# Side-chain changes in a nanobody against a DUF721 protein

The starting design was a 119-residue nanobody (VHH) directed at a DUF721 domain-containing protein from the Patescibacteria group.

Target sequence: MEELKTYLARYKNLKAPHASTIKLLIQTVNDECGITLIEKNVSIRQGGVVLSCHPTVRSELLQNSTHIISLLHKKYNVRISFIR

Starting nanobody: QVQLQESGGGLVQAGGSLRLSCAASGIPIRDYNMAWYRQTPGKQRERIAIIFSDGSTKYVDSVKGRFTISRDDAKNTMYLQMNSLIPEDTAVYYCNLKVKIDDYPEIFWGRGTQVTVSS

Folding the sequences together gives this model.
């Protein structure tokens, strides 16, 4: 029982950080820029965010990237090195 | 074809008012978020106000209390009421429409309207 609980906690933590980060990014982008992303548009790679979306959306998000990164850190203590 | 057209810009004395309109065609605006941006030469566009489909709004500090964004979904038009204008408000004003159709987000831009505030 204890070994199973420990395994499940480690497994949950390994999956949860990226899923949580992606959802917080999507929420922050919606609140600040009014852009409604979906999870397909966002990947976490090497401590940064990689966008897969329409060029008009990508361009707007890149222009706001410093602000979005700052808000993620200030509000949620989420550290993202870049958005690209 | 989705198109956005701004109107209502012009020359105004400091302390004056203007009302900008952004008329949309090719798509109803009611389910989508819209925003006003402005741009001075040599600088990036700055988002100054956003109106969400639920009617809630956000403003940058430099325009709070002076500018009011609104929308009329029946007329397919967004507005920006600009009061207490100062020379620093001189810019080209753009509107945009932030759509998501079938899980595919996209932004459409207007062509802009010039606002010039003289002393």
């Amino acid at each position: 029982m204890e070994e199973l609980k420990t395994y499940l906690a480690r497994y949950k933590n390994l999956k949860a950080p990226h899923a949580s980060t992606i959802k917080l990014l999507i929420q922050t982008v919606n609140d600040e820029c009014g852009i409604t992303l979906i999870e397909k548009n966002v990947s976490i790679r090497q401590g940064g965010v990689v966008l897969s979306c329409h060029p008009t959306v990508r361009s707007e998000l890149l222009q706001n990237s410093t602000h979005i990164i700052s808000l993620l850190h200030k509000k949620y203590n989420v550290r993202i090195s870049f958005i690209r | 074809q989705v198109q956005l057209q701004e109107s209502g810009g012009g020359l105004v004395q400091a302390g004056g008012s203007l009302r900008l309109s952004c008329a949309a065609s090719g798509i109803p605006i009611r389910d989508y978020n819209m925003a006003w941006y402005r741009q001075t030469p040599g600088k990036q566009r700055e988002r100054i106000a956003i109106i969400f489909s639920d009617g809630s709004t956000k403003y940058v500090d430099s325009v709070k209390g002076r500018f009011t964004i609104s929308r009329d979904d029946a007329k397919n038009t967004m507005y920006l009421q600009m009061n207490s204008l100062i020379p620093e408000d001189t810019a080209v004003y753009y509107c945009n429409l932030k759509v998501k159709i079938d899980d595919y987000p996209e932004i459409f831009w207007g062509r802009g309207t010039q606002v010039t505030v003289s002393s």

All structures and binding effects described here were computed, not measured. Numbering runs sequentially along each chain and follows no antibody scheme.

The nanobody sat across the target's Gly34–Ile38 loop and neighbouring helices. Its CDR3 lay against that loop and target Asn41, His54, Thr56, Val57 and Glu60. Asn33 in CDR1 hydrogen-bonded to the target's Gly34 backbone, CDR2 met target Asp31 to Cys33, and the framework reached target Glu32, Cys33, Glu60 and Gln63.

## Phe52Trp

Phe52Trp was predicted to help binding. In CDR2, phenylalanine had only grazed target Asn30, Asp31 and Gly34. Tryptophan packed against all three and hydrogen-bonded to Asn30, while binder Arg47 gained a hydrogen bond to target Asn64. The larger ring, with its NH donor, probably suited this polar helix end. The variant became the current lead.

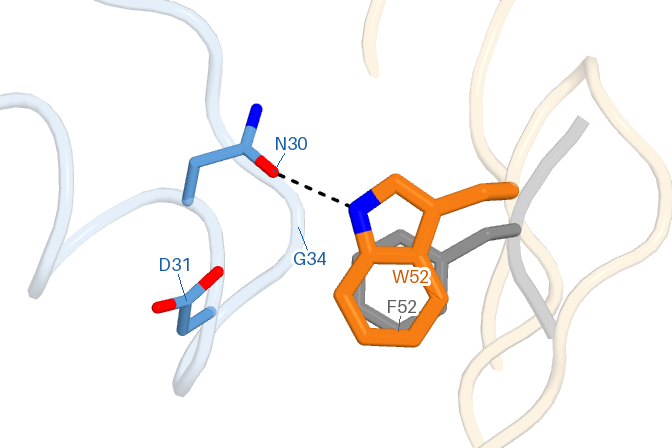
Phe52Trp beside target Asn30, Asp31 and Gly34, with the old side chain gray, the new one orange and target residues blue. Throughout, dashed lines are the polar contacts of just the one model drawn; the text goes by what most predictions agree on, which may be fewer bonds.

## Tyr104Arg

With Tyr104Arg, predicted affinity fell sharply, and the change was dropped. This CDR3 tyrosine had initially rested on target His54 but had no stable contact in the current lead. The variant could not be placed reliably on the target, so contacts did not explain the loss.

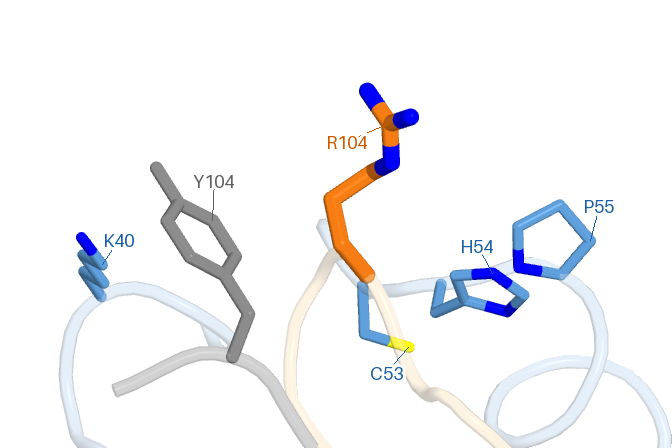
Tyr104Arg overlaid on the earlier pose, near target Lys40, Cys53, His54 and Pro55.

## Pro105Leu

The Pro105Leu variant showed a large loss of predicted affinity and was discarded. The CDR3 proline had rested against target Leu37 and Asn41, whereas leucine yielded no dependable complex. Proline restricts the backbone and may have held the loop in shape.

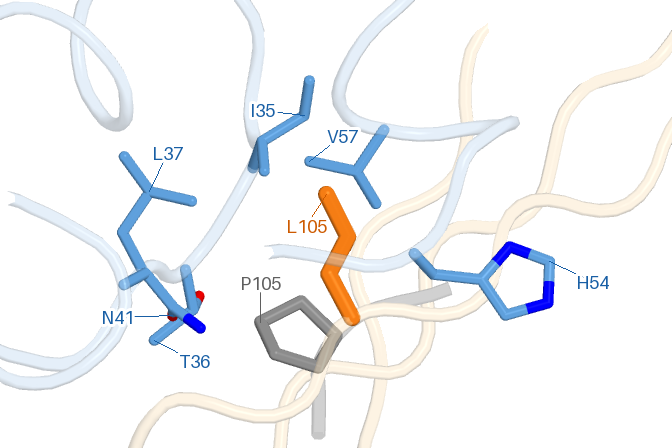
Pro105Leu overlaid on the earlier pose, near target Ile35, Thr36, Leu37 and Asn41.

## Tyr104Asn and Ile107Leu

For Tyr104Asn with Ile107Leu, binding was expected to rise, and the variant became the current lead. In CDR3, Asn104 only brushed target Lys40. Leu107 preserved isoleucine's packing against target Ile35, Thr56, Val57 and Glu60, and its backbone hydrogen bond to Thr56. Binder Pro105 exchanged contact with target Asn41 for Val57. The loop may have settled better against this largely nonpolar patch, but neither change could be credited alone.

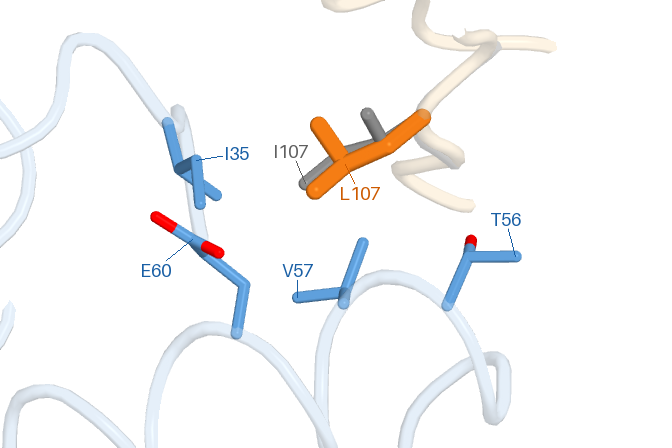
Ile107Leu beside target Ile35, Thr56, Val57 and Glu60.

## Ile50Val

Ile50Val was predicted to hurt binding badly and was not retained. The CDR2 isoleucine had covered target Cys33 and Gly34. With valine, one carbon smaller, the binding geometry was uncertain. Reduced packing may have mattered in this particular background, although no contacts were available to confirm it.

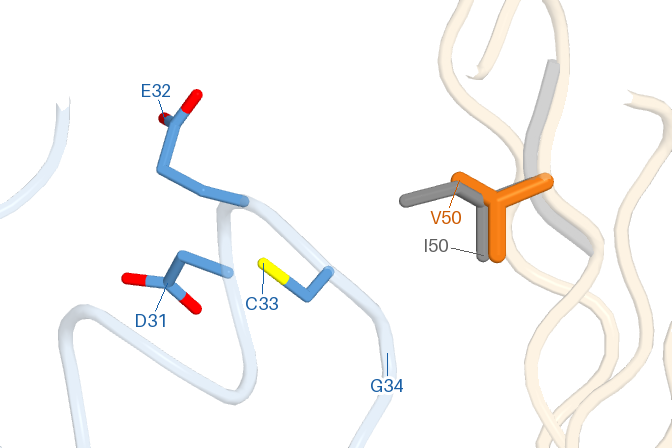
Ile50Val overlaid on the earlier pose, near target Asp31, Glu32, Cys33 and Gly34.

## Lys98Ala

With Lys98Ala, predicted affinity rose, giving a new current lead. The CDR3 lysine had lain across target Cys33, Gly34 and Ile35 and hydrogen-bonded to the Cys33 backbone. Alanine scarcely reached Gly34, but binder Lys100 gained a hydrogen bond to the target's Thr36 backbone. Removing a long, charged side chain may have eased crowding or the cost of shielding a charge from water.

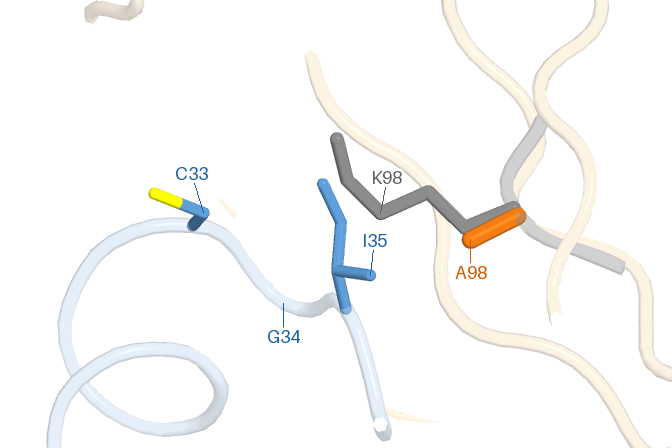
Lys98Ala beside target Cys33, Gly34 and Ile35.

## Ile50Leu

The Ile50Leu variant roughly matched the current lead in predicted affinity and did not replace it. Leucine covered target Cys33 and Gly34 as isoleucine had, consistent with their equal size and similar chemistry. Target Gly34 gained packing from binder Asn33 and lost it from Trp52.

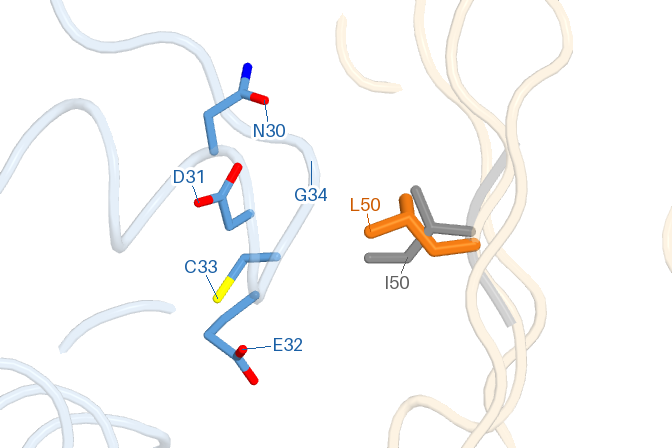
Ile50Leu beside target Asn30 through Gly34.

## Asn33Thr and Asp103Ser

For Asn33Thr with Asp103Ser, binding was expected to fall steeply, and neither was kept. In CDR1, threonine touched target Gly34 without asparagine's hydrogen bond to its backbone. In CDR3, serine retained little of aspartate's contact with target Ile38. Binder Gln44 and Lys100 also lost their bonds to the backbones of target Gln63 and Thr36. Both replacements may have lacked reach, but their effects were not separated.

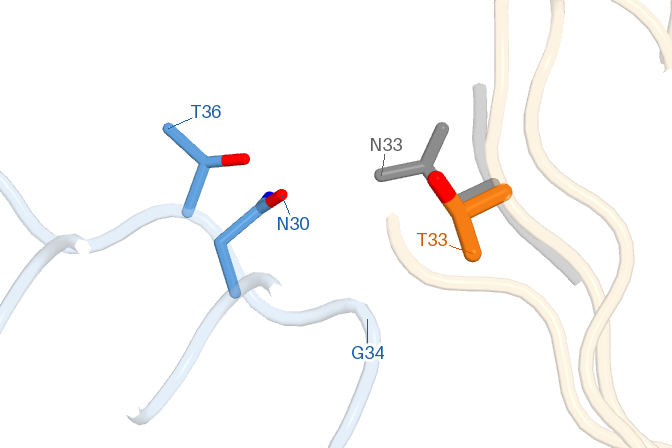
Asn33Thr beside target Asn30, Gly34 and Thr36.

## Asp103Leu

Asp103Leu was predicted to weaken binding severely and was rejected. Aspartate had leaned on target Ile38, seemingly a good partner for leucine, yet the variant found no convincing placement. This CDR3 position may be exposed enough to need a polar group.

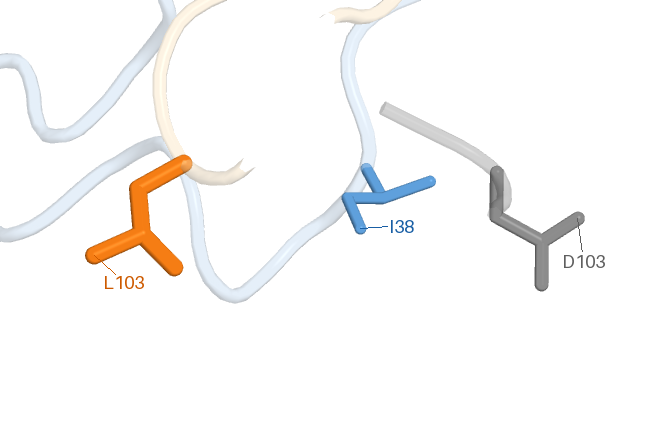
Asp103Leu overlaid on the earlier pose, near target Ile38.

## Ala98Trp

With Ala98Trp, predicted affinity dropped sharply, so alanine stayed. Where alanine had skimmed target Gly34, tryptophan pressed against Ile35 and Thr36. However, binder Gln44, Arg47 and Lys100 lost hydrogen bonds to target Gln63, Asn64 and Thr36, respectively. As with lysine, bulk here seemed to buy local contact at the expense of the wider fit.

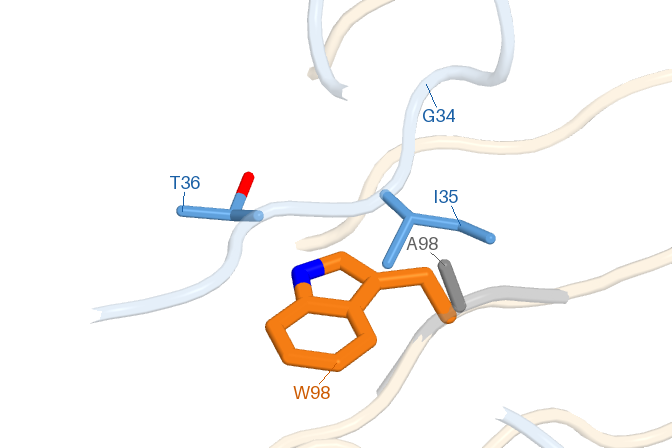
Ala98Trp beside target Gly34, Ile35 and Thr36.

## Leu107Phe

The Leu107Phe variant suffered a large predicted affinity loss and was set aside. Phenylalanine retained leucine's contacts with target Ile35, Thr56, Val57 and Glu60, but binder Lys100 lost its bond to target Thr36. The rigid ring may have displaced CDR3 from a site that accommodated smaller aliphatic side chains.

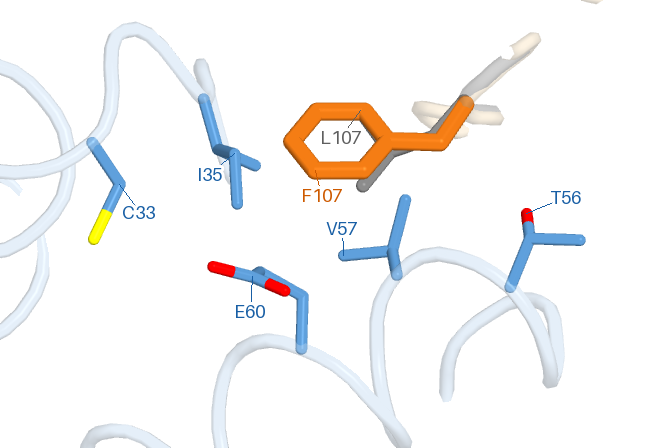
Leu107Phe beside target Cys33, Ile35, Thr56, Val57 and Glu60.

## Pro105Leu in the updated background

For Pro105Leu, binding was again expected to fall steeply, and proline remained. By then it nestled against target Ile35, Thr36, Leu37 and Val57, while leucine once more gave no reliable arrangement. Losses in both backgrounds supported a role for the compact, constrained ring.

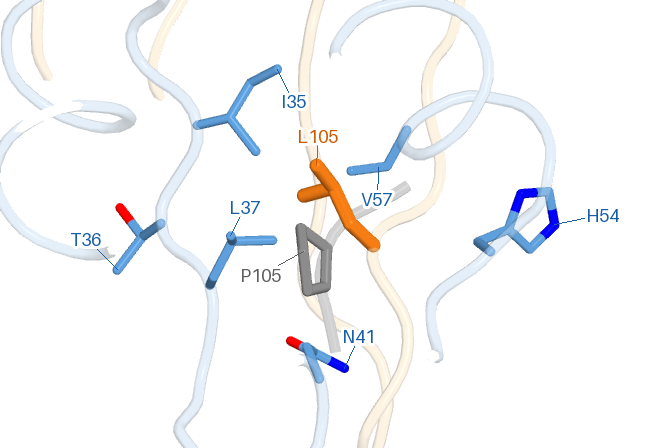
Pro105Leu overlaid on the earlier pose, near target Ile35, Thr36, Leu37 and Val57.

## Asn104Leu and Pro105Gln

Together, Asn104Leu and Pro105Gln were predicted to hurt binding greatly and were dropped. Binder position 104 traded the hydrogen bond it now made to target Asn41 for packing on His54. Binder Gln105 retained target Ile35 and Thr36 and bonded to the Thr36 backbone, but lost Leu37 and Val57. Hydrogen bonds from binder Lys100 to target Thr36 and binder Glu106 to target His54 also disappeared, suggesting a loop rearrangement that either change could have caused.

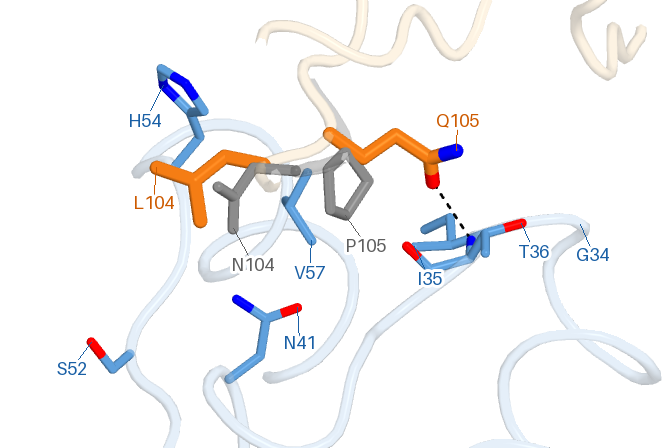
Asn104Leu and Pro105Gln beside target Ile35, Thr36, Asn41, His54 and Val57.

## Ile50Val and Asp103Glu

With Ile50Val and Asp103Glu, predicted affinity stayed about where it was, and the current lead stood. Valine kept contact with target Cys33 but lost Gly34, against which binder Asn33 now packed. Glutamate preserved aspartate's charge and its contact with target Ile38. Valine's earlier penalty thus appeared to depend on context, with either Asp103Glu or the intervening Lys98Ala possibly offsetting it.

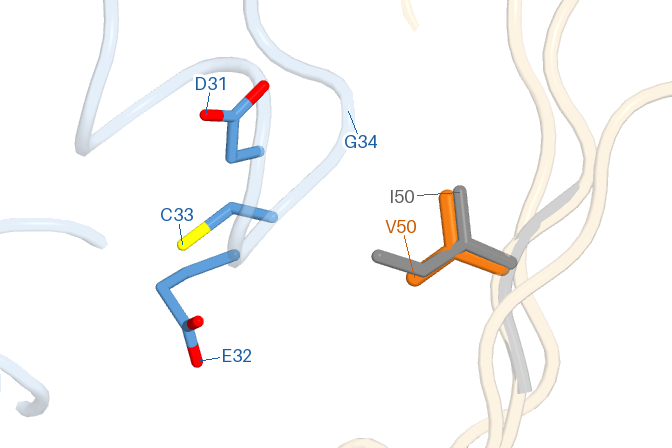
Ile50Val beside target Asp31, Glu32, Cys33 and Gly34.

## Val99Ala and Lys100Val

The variant combining Val99Ala and Lys100Val lost predicted affinity and was not adopted. In CDR3, neither residue at 99 engaged the target steadily. Val100 touched target Thr36, but its nonpolar side chain could not replace lysine's hydrogen bond. Binder Gln44 and Asn104 also lost bonds to target Gln63 and Asn41, and packing shifted around target Ile35. The missing donor was a plausible cause, though position 99 could have affected loop shape.

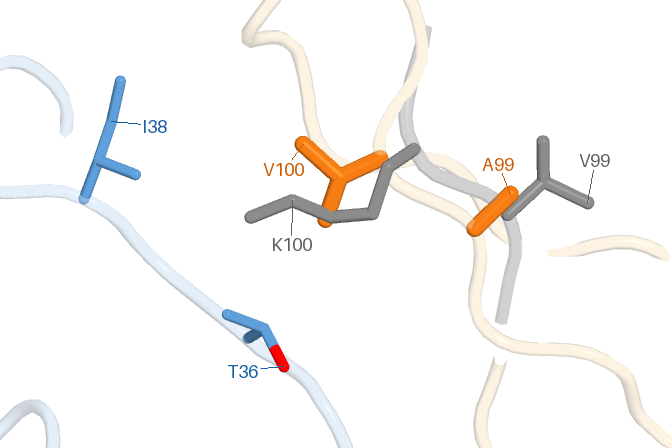
Val99Ala and Lys100Val with target Thr36 and Ile38.

## Lys100Asn

For Lys100Asn, binding was expected to hold, and the current lead kept lysine. Asparagine likewise hydrogen-bonded to the target's Thr36 backbone, suggesting that a donor mattered more here than length or positive charge.

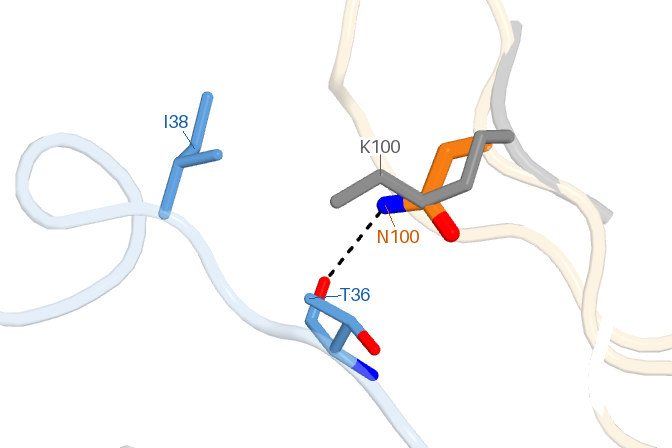
Lys100Asn beside target Thr36 and Ile38.

## Asn33Ala and Pro105Gln

Asn33Ala with Pro105Gln was predicted to impair binding severely, and neither was carried forward. Alanine removed the amide that bonded to target Gly34, and glutamine replaced the ring seated against target Ile35 to Leu37 and Val57. No trustworthy complex emerged, and either change could have been responsible.

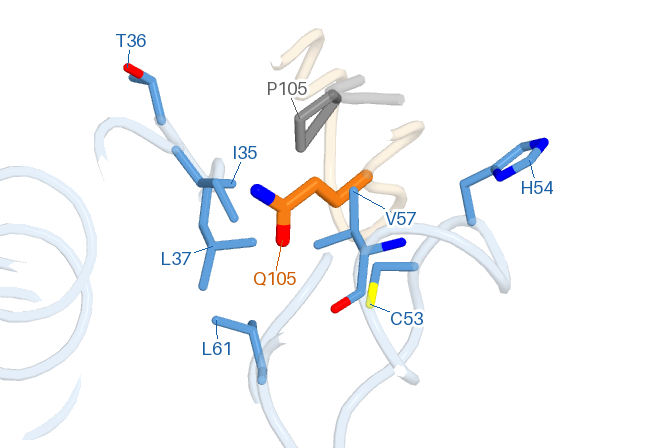
Pro105Gln overlaid on the earlier pose, near target Ile35, Thr36, Leu37 and Val57.

## Glu106Pro

With Glu106Pro, predicted affinity fell far below that of the current lead, which was retained. The CDR3 glutamate had packed against and hydrogen-bonded to target His54, whereas the variant had no well-defined placement. Proline cannot supply that side-chain bond and may also have distorted the backbone between binder Pro105 and Leu107.

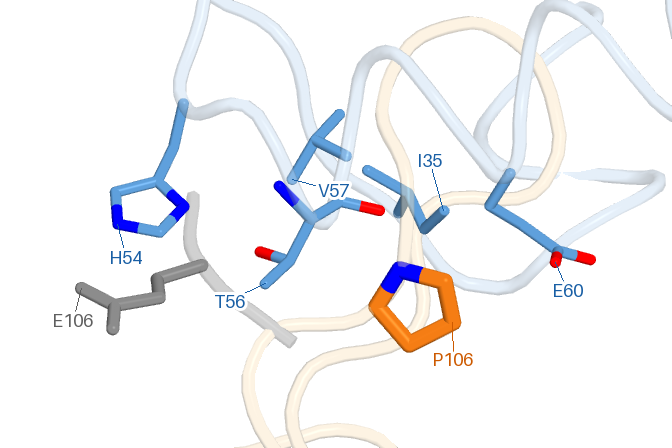
Glu106Pro overlaid on the earlier pose, near target Ile35, His54, Thr56, Val57 and Glu60.

## The resulting design

The best design overall carried Phe52Trp, Lys98Ala, Tyr104Asn and Ile107Leu. Its interface was modelled with confidence, and its predicted binding was far better than that of the starting design.

Final nanobody: QVQLQESGGGLVQAGGSLRLSCAASGIPIRDYNMAWYRQTPGKQRERIAIIWSDGSTKYVDSVKGRFTISRDDAKNTMYLQMNSLIPEDTAVYYCNLAVKIDDNPELFWGRGTQVTVSS

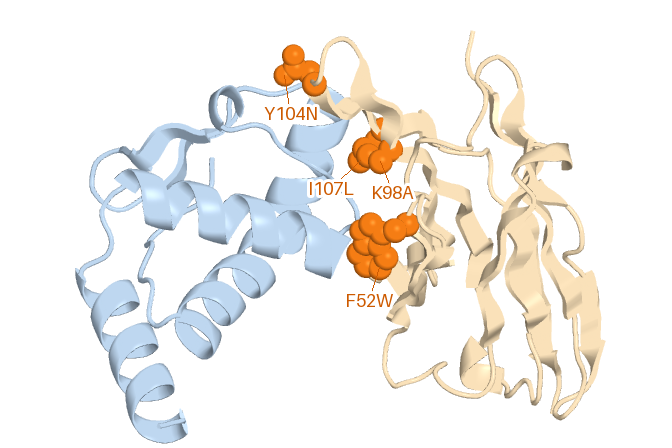
The final complex, with the target pale blue, the binder pale orange and side chains that differ from the start as orange spheres.

## What the predictions favored

The predictions favored compact nonpolar packing around target Ile35 and Val57, supplied by binder Pro105 and Leu107. In CDR2, they favored tryptophan at 52 beside target Asn30, and isoleucine or leucine at 50 over target Cys33. Valine at 50 was tolerated in only one setting.

Hydrogen bonds surrounded this packing. The target loop's backbone was best met by binder Asn33 and a donor, lysine or asparagine, at 100, with a small residue at 98. The preferred CDR3 also had an acidic residue at 103 beside target Ile38, Asn104 bonded to target Asn41, and Glu106 bonded to target His54. Binder Tyr37, Gln44, Arg47, Lys58 and Trp109 engaged the target's helices but were never varied.

The predictions argued against bulk at binder position 98, phenylalanine at 107, leucine at 103, arginine at 104, proline at 106 and replacement of Pro105. Added local contact was a poor trade when it cost hydrogen bonds across the rest of the interface.